Recognition of a DUF3644 Protein by a Nanobody

The target was a DUF3644 domain-containing protein from Gammaproteobacteria. All structures and outcomes described here were computed predictions, untested by experiment.

Target sequence: MKSRSRSMLDKSISAMLSAIEIYNKPDFKYREESFSILCINAWELLFKSKVLSLSSNKIASLYAMEYRTLKNGTKSKLARPRRNRAENPMSISMFEAIRIITEEFGSEIEKAIIDNVTALTEIRDNSIHFINDDIMLSIKIQELGSASLQNYANLVKSWHGDILAKYN

Starting nanobody: EVKLVESGGGLVQPGGSLRLSCAASGSLSNFLDIGWYRQTPGKQRDLVADIEGKGTIFYGDSVKGRFTISRDNTKNTVYLQMNSLKPEDTAVYYCYGFSDDFVEYWGQGTQVTVSS

Folding the sequences together gives this model.
């Protein structure tokens, strides 16, 4: 039986391996869009697995929590999940996970890593909502993707050791 | 309002066994996660074992193979069977529940002491 954090880390690795298969497949239609979705999913799971590891594997750590602002401008002592427009609790975003890791737990993440995943997220969000047939988008995703794979391997090695060596 | 009540703690010799119970005042089906955490002085609470609503079970690394979590949905009770106890298992054990309306519940804790 695995810890919750390790189970999520393994899913992150599986998502990145799938992204690599898409990335390396010649003539795959919509390769760049599919890669960006899988790659970002792998990063999100990696950061969320780290939040779990730092937070004693508590499932509640994966939900967006907020303190209500009182009329005097101070925060209530009671945390509650942030809710979307349909009143459903929201899980933390990838960027909230990054903030928790760096600001609340003091673990470092290189700015270059954060900038790269930010750029990929912005491209994914535009690709999903709009039809894109721009050759420049394909070139940009290839460049960002190559850096992302290297960053991912380096960060996993830094946080968890050489656990990716067996997938070479 | 949900209440979680632990029982079964106590003093036990190394190598011994102990079974903790956590009675919930409501249906266990209302929890996204229910289980056990433990705390030694000066440290944060650490996961011992939990069951997610779909039945997936997770254990802390230090208790894997020695402890077993189970539940009885008809009694709304979660159990922790603790075998091969070691002095480092000495802690306050808390029942923890995370409800489907996303509220965290903690029991009052029960002391487990493993000592000669």
């Amino acid at each position: 039986m695995k810890s919750r954090s390790r189970s999520m880390l393994d899913k992150s690795i599986s998502a990145m391996l799938s992204a690599i298969e898409i990335y390396n497949k010649p003539d795959f239609k919509y390769r760049e869009e599919s890669f960006s979705i899988l790659c970002i999913n792998a990063w999100e799971l990696l950061f969320k697995s780290k939040v779990l590891s730092l937070s004693s594997n508590k499932i509640a750590s994966l939900y967006a929590m907020e303190y209500r602002t009182l009329k005097n401008g101070t925060k209530s002592k009671l945390a509650r999940p942030r809710r979307n427009r349909a009143e459903n609790p929201m899980s933390i975003s990838m960027f909230e996970a990054i903030r928790i890791i760096t600001e609340e737990f003091g673990s470092e993440i290189e700015k270059a890593i954060i900038d790269n995943v930010t750029a990929l997220t912005e491209i994914r969000d535009n690709s999903i909502h709009f039809i894109n047939d721009d050759i420049m988008l394909s070139i940009k995703i290839q460049e960002l993707g190559s850096a992302s794979l290297q960053n991912y391997a380096n960060l996993v090695k830094s946080w968890h050791g050489d656990i990716l060596a067996k997938y070479n | 309002e949900v209440k979680l009540v632990e029982s079964g703690g106590g003093l036990v010799q190394p190598g011994g066994s102990l079974r903790l119970s956590c009675a919930a005042s409501g249906s266990l089906s209302n929890f996204l996660d229910i289980g056990w955490y433990r705390q030694t002085p000066g440290k944060q609470r650490d996961l011992v074992a939990d069951i997610e609503g779909k039945g997936t079970i997770f254990y802390g690394d230090s208790v894997k193979g020695r402890f077993t979590i189970s539940r009885d949905n008809t009694k709304n009770t979660v159990y922790l069977q603790m075998n091969s106890l070691k002095p480092e298992d000495t802690a306050v054990y808390y029942c923890y529940g995370f409800s489907d309306d996303f509220v965290e519940y903690w029991g009052q804790g029960t002391q487990v002491t493993v000592s000669s």

Numbering is sequential along each chain and follows no antibody scheme. The starting nanobody engaged the target through its CDR loops and framework. Its Asp33, Asp50 and Glu52 formed salt bridges with target Arg4, with its Phe58 packed alongside. Binder Tyr37, Tyr96, Glu104 and Trp106 surrounded target Lys58, while binder Phe98 and Phe102 covered a largely nonpolar patch around target Ile59 and Tyr63. This design was the first baseline, meaning the best design so far.

1. The first design carried Ile57→Tyr/Tyr96→Gln. Ile57 had grazed target Met1, and Tyr96 had rested against target Lys58. The modelled interaction became much weaker, and no reliable pose emerged. Losing an aromatic face beside the lysine chain may have contributed, although the two changes were not separated.

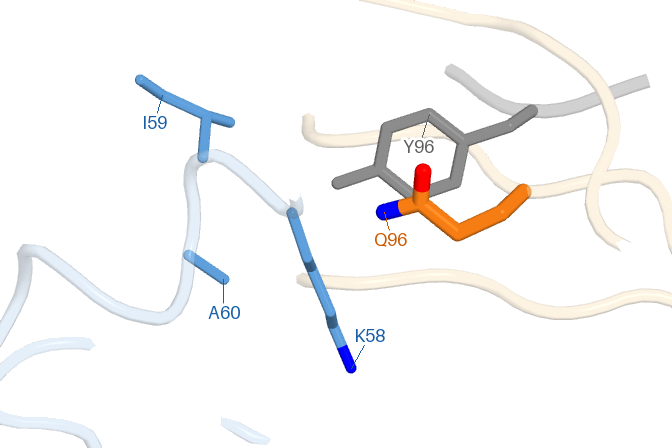
Tyr96→Gln near target Lys58, Ile59 and Ala60, with the old side chain gray, the new one orange and target residues blue. Dashes in these pictures mark polar contacts in a single prediction; the text follows the consensus of the predictions, so the two can differ.

2. Asp33→Asn/Ile57→Leu neutralized a CDR1 acid that had paired with target Arg4 and touched target Ile59, and altered the light contact with target Met1. A large weakening was predicted. The nanobody could not be placed with confidence, so neither new side chain could be assigned contacts.

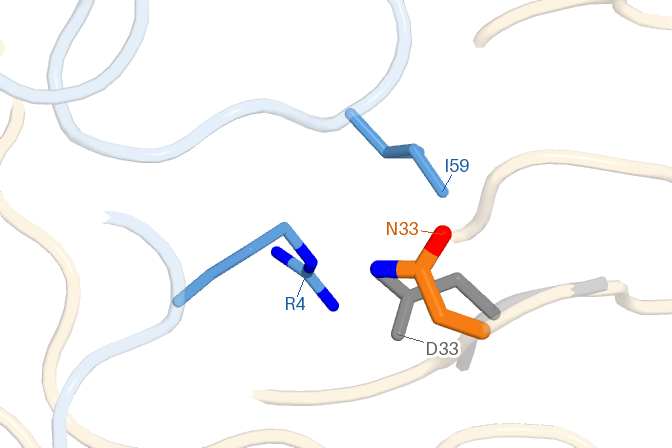
Asp33→Asn beside target Arg4 and Ile59.

3. Asp33→Asn/Asp50→Glu changed two salt-bridge partners of target Arg4. Again the modelled interaction was far weaker, with no dependable pose. Neutralizing one acid while lengthening another may have disturbed the arrangement around the arginine.

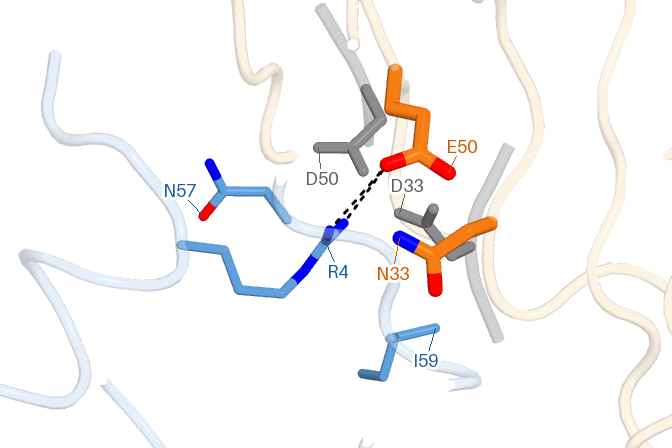
Asp33→Asn/Asp50→Glu with target Arg4, Asn57 and Ile59.

4. Asp33→Ala/Ile57→Lys replaced the acid beside target Arg4 and Ile59, along with the isoleucine near target Met1. The modelled interaction grew stronger, and this design became the baseline. Ala33 kept the contact with target Ile59, while Lys57 only brushed target Lys2. The third salt bridge to the arginine was therefore dispensable in this setting. A methyl group may suit the neighbouring isoleucine better than polar Asp or Asn, but Lys57 could share the credit.

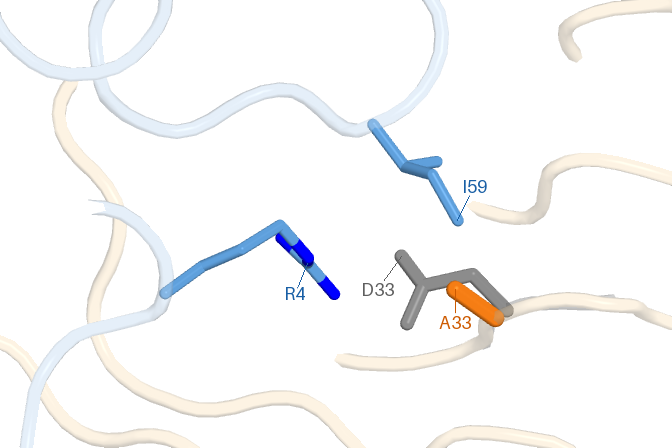
Asp33→Ala beside target Arg4 and Ile59.

5. Lys57→Arg/Tyr96→Ile altered a glancing contact with target Lys2 and the ring lying against target Lys58. The computed interaction weakened sharply, leaving the pose uncertain. As in design 1, loss of the tyrosine was a plausible cause, though position 57 had again changed with it.

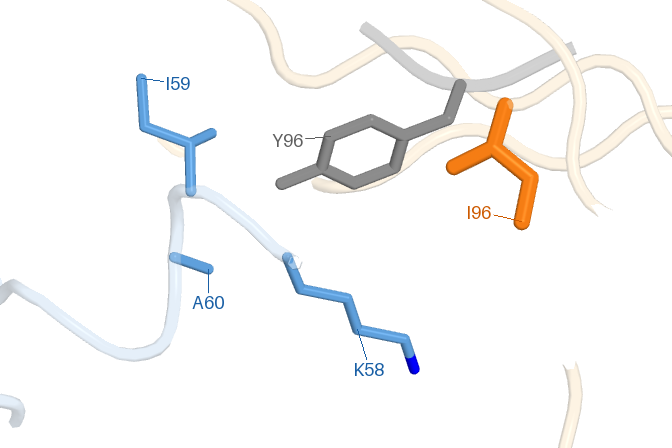
Tyr96→Ile near target Lys58, Ile59 and Ala60.

6. Next came Asp50→Tyr/Tyr59→Asp/Phe102→Trp. Asp50 had paired with target Arg4, Tyr59 had touched target Met1 and made a backbone hydrogen bond with target Lys2, and Phe102 had covered target Tyr63, Pro81 and Pro89. The modelled interaction was much weaker and gave no trustworthy pose. A lost salt bridge, lost packing and added bulk were all possible causes.

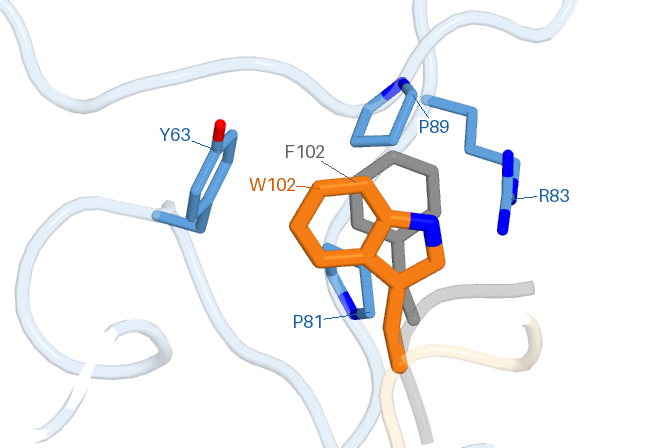
Phe102→Trp among target Tyr63, Pro81, Arg83 and Pro89.

7. Glu52→Ser/Tyr59→His/Phe98→Tyr changed another partner of target Arg4, the ring on target Met1, and the ring on target Ile59, Ala60 and Tyr63. Predicted binding fell steeply, and the placement was unreliable. Serine, short and uncharged, could not have kept the salt bridge, which may explain part of the loss.

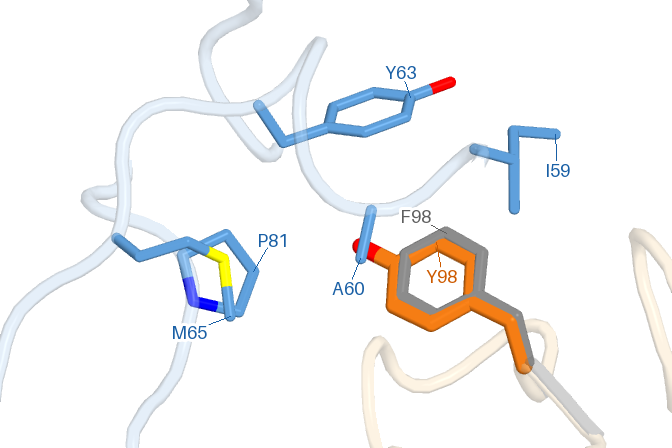
Phe98→Tyr laid onto the earlier pose, near target Ile59, Ala60 and Tyr63.

8. Phe58→Tyr/Phe98→Ala/Phe102→Val replaced three rings. The first had lain against target Ser3, Arg4 and Ser7, and the others across the patch around target Tyr63. The modelled interaction strengthened, and all three changes entered the baseline. Tyr58 kept the same neighbours, Ala98 scarcely reached target Ile59, and Val102 fitted against target Ala60, Tyr63, Met65, Pro81 and Pro89. Binder Leu32 now met target Ile59 and Tyr63, and binder Tyr37 gained a hydrogen bond to the backbone of target Ser56. Smaller CDR3 side chains perhaps let the surfaces settle closer, although no single change was isolated.

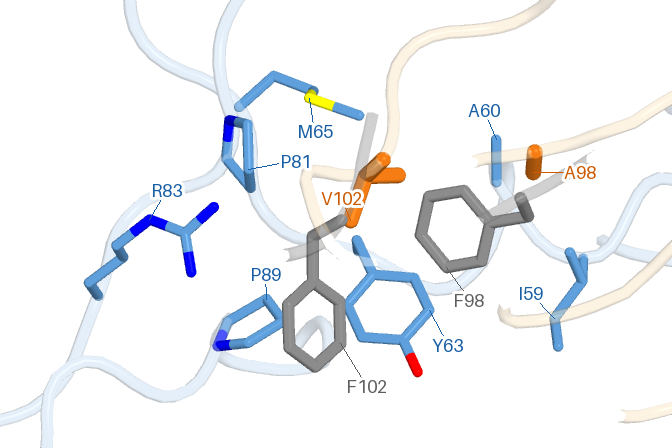
Phe98→Ala/Phe102→Val with target Ile59, Ala60, Tyr63, Met65, Pro81 and Pro89.

9. In Leu32→Ile/Asp100→Phe, the leucine had packed against target Ile59 and Tyr63, and the aspartate had skimmed target Arg83 and Pro89. The result was a weaker modelled interaction. Ile32 kept both contacts, and Phe100 met target Pro89 and made a backbone hydrogen bond with target Arg83, while binder Glu52 lost its packing on target Ile59. These mixed shifts did not clearly explain the decline.

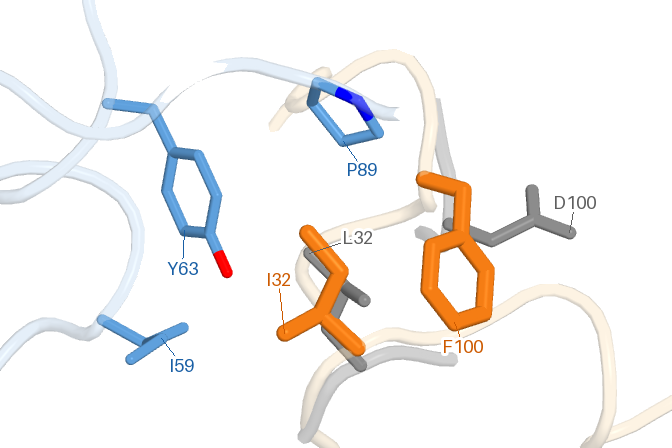
Leu32→Ile/Asp100→Phe with target Ile59, Tyr63 and Pro89.

10. Tyr58→Trp/Glu104→Trp enlarged the ring on target Ser3, Arg4 and Ser7, and replaced an acid that had paired with target Lys58 and touched target Ala60. The computed interaction became far weaker, without a credible pose. Putting a bulky indole in place of the lysine's counter-charge probably contributed.

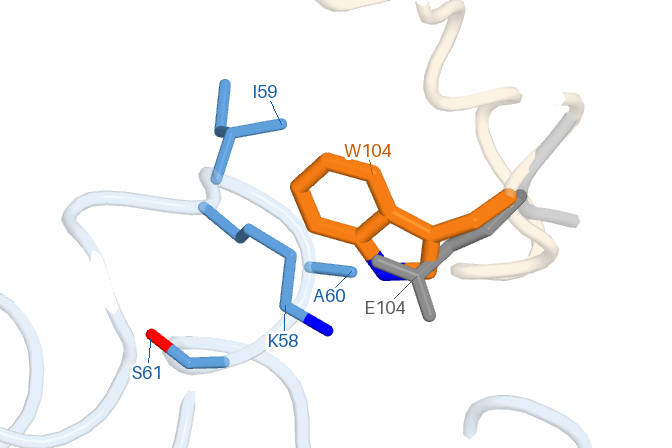
Glu104→Trp laid onto the earlier pose, near target Lys58, Ile59, Ala60 and Ser61.

11. Ser99→Asp/Val103→Lys changed two CDR3 residues that had no persistent contact with the target. The modelled interaction became stronger, making this the new baseline. Neither new residue engaged the target steadily, and binder Leu32 lost its contact with target Ile59, so the contacts did not account for the gain. The opposite charges might have steadied the loop.

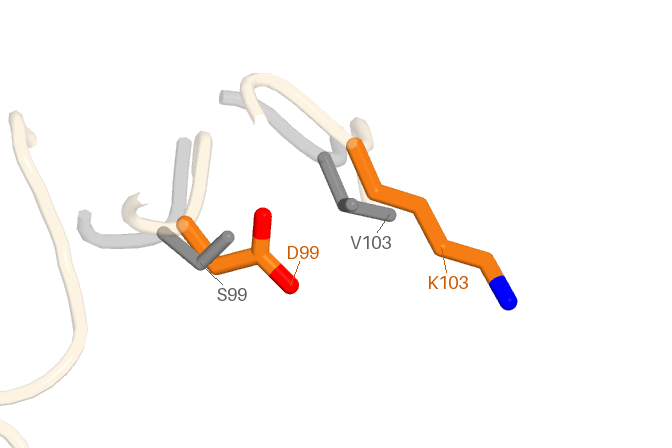
Ser99→Asp/Val103→Lys, with no target residue close enough to be drawn.

12. Asp50→Trp/Glu52→Trp replaced both remaining salt-bridge partners of target Arg4, of which Glu52 had also touched target Ile59. Predicted binding weakened greatly, and no convincing placement was found. Two large neutral rings would be expected to crowd the arginine and leave its charge unpaired.

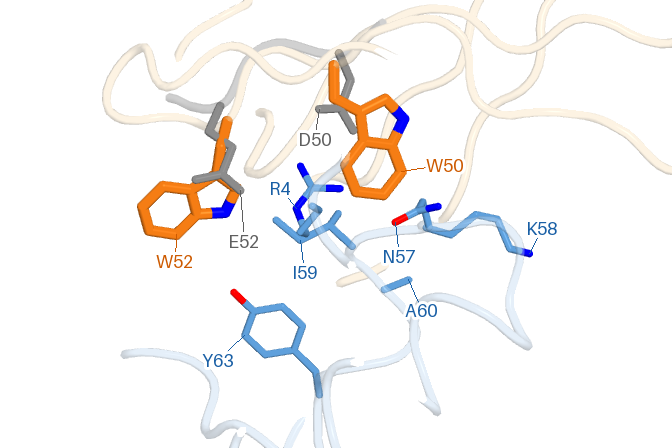
Asp50→Trp/Glu52→Trp laid onto the earlier pose, near target Arg4, Asn57 and Ile59.

13. Ala98→Gly/Glu104→Ser trimmed a residue that had grazed target Ile59 and the acid beside target Lys58 and Ala60. The modelled interaction was far weaker. Gly98 still brushed the isoleucine, but Ser104 made no salt bridge and hardly reached the alanine, and binder Glu52 lost its packing on target Ile59. Together with design 10, this suggested that position 104 needed its charge, though glycine may also have loosened the loop.

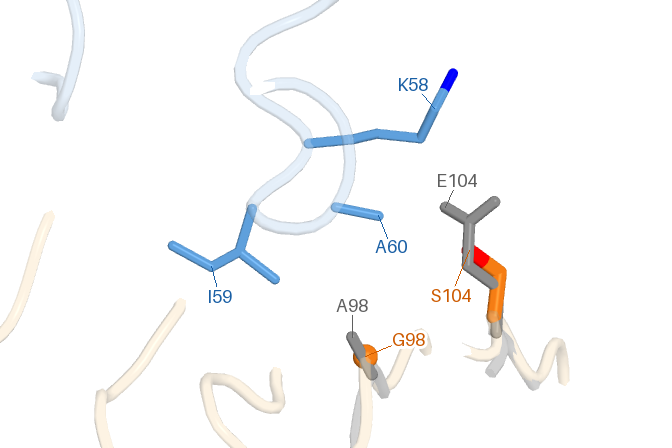
Ala98→Gly/Glu104→Ser with target Lys58, Ile59 and Ala60.

14. Asp50→Ser/Tyr58→Trp changed an acid paired with target Arg4 and the ring packed against that same residue. A much weaker interaction was computed, with the pose left in doubt. The missing carboxylate, the larger ring or both could have been responsible.

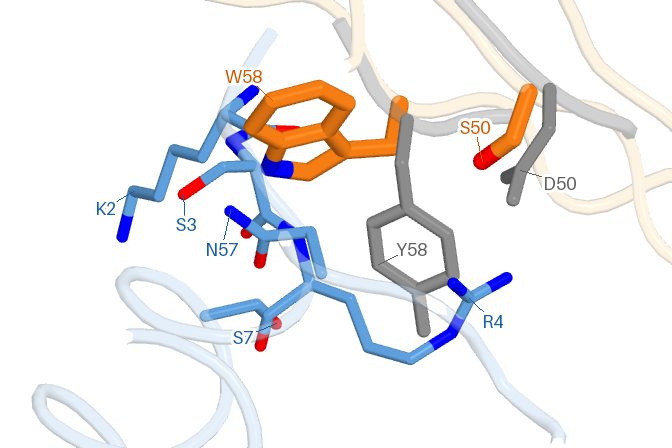
Asp50→Ser/Tyr58→Trp laid onto the earlier pose, near target Ser3, Arg4 and Ser7.

15. This design carried Tyr59→Glu/Tyr96→Thr/Asp101→Glu. Tyr59 had touched target Met1 and made backbone hydrogen bonds with target Lys2 and Ser3, Tyr96 had flanked target Lys58, and Asp101 had formed a salt bridge with target Arg83. The modelled interaction weakened severely and yielded no reliable pose. Loss of aromatic packing was a likely cause, consistent with earlier replacements of either tyrosine.

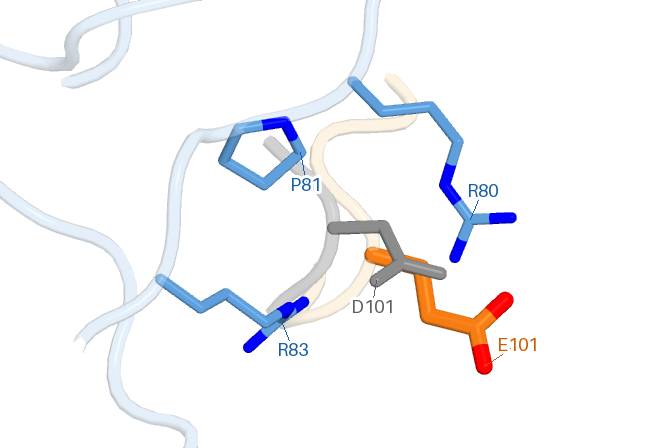
Asp101→Glu laid onto the earlier pose, near target Arg80, Pro81 and Arg83.

16. Asp50→Glu/Tyr58→Trp/Val102→Phe enlarged two neighbours of target Arg4 and the valine on target Ala60, Tyr63, Met65 and Pro81. The modelled interaction was much weaker. Glu50 kept the salt bridge, Trp58 kept its packing, and Phe102 added target Ile59 and Pro89. However, binder Leu32 left target Tyr63, and binder Tyr37 lost its hydrogen bonds to the backbone of target Ser56 and Asn57. The extra bulk may have held the rest of the interface apart.

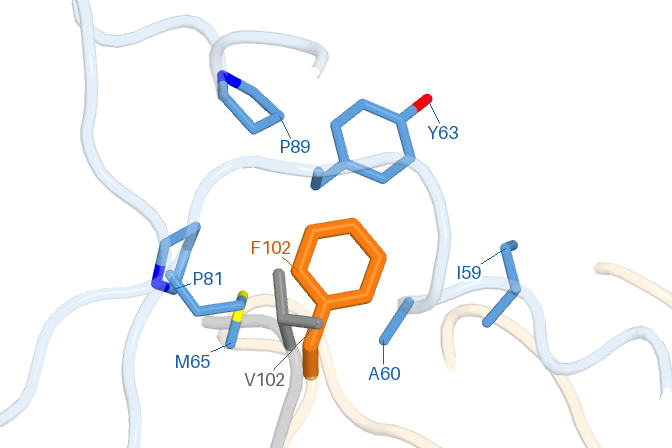
Val102→Phe among target Ile59, Ala60, Tyr63, Met65, Pro81 and Pro89.

Design 11 was the best overall, with a confidently modelled interface and a predicted interaction far stronger than at the start. It carried Asp33→Ala/Ile57→Lys/Phe58→Tyr/Phe98→Ala/Ser99→Asp/Phe102→Val/Val103→Lys.

Final sequence: EVKLVESGGGLVQPGGSLRLSCAASGSLSNFLAIGWYRQTPGKQRDLVADIEGKGTKYYGDSVKGRFTISRDNTKNTVYLQMNSLKPEDTAVYYCYGADDDVKEYWGQGTQVTVSS

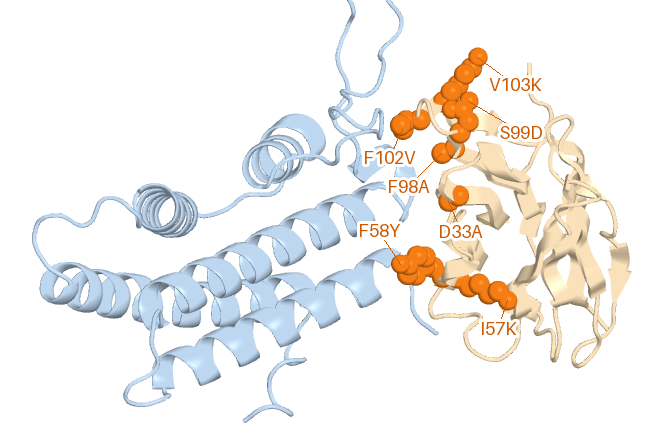
The final complex, with the target pale blue, the binder pale orange and side chains that differ from the start as orange spheres.

The predictions favored a binder that met the target's basic residues with acids: Asp50 and Glu52 for target Arg4, Glu104 for target Lys58, and Asp101 for target Arg83. They also favored aromatic packing by Tyr58 and Tyr59 along the target's N-terminus and by Tyr96 against target Lys58, with framework Tyr37 reaching the target backbone. Over the patch around target Ile59 and Tyr63, the preferred binder had aliphatic Leu32, Ala33, Ala98 and Val102, with Asp99 and Lys103 nearby in CDR3. Designs that removed the acids at 50, 52 or 104, replaced Tyr59 or Tyr96, put Asn at 33, or introduced tryptophan were disfavored. Because changes always came in groups, these preferences were firmer for the combinations than for any single position.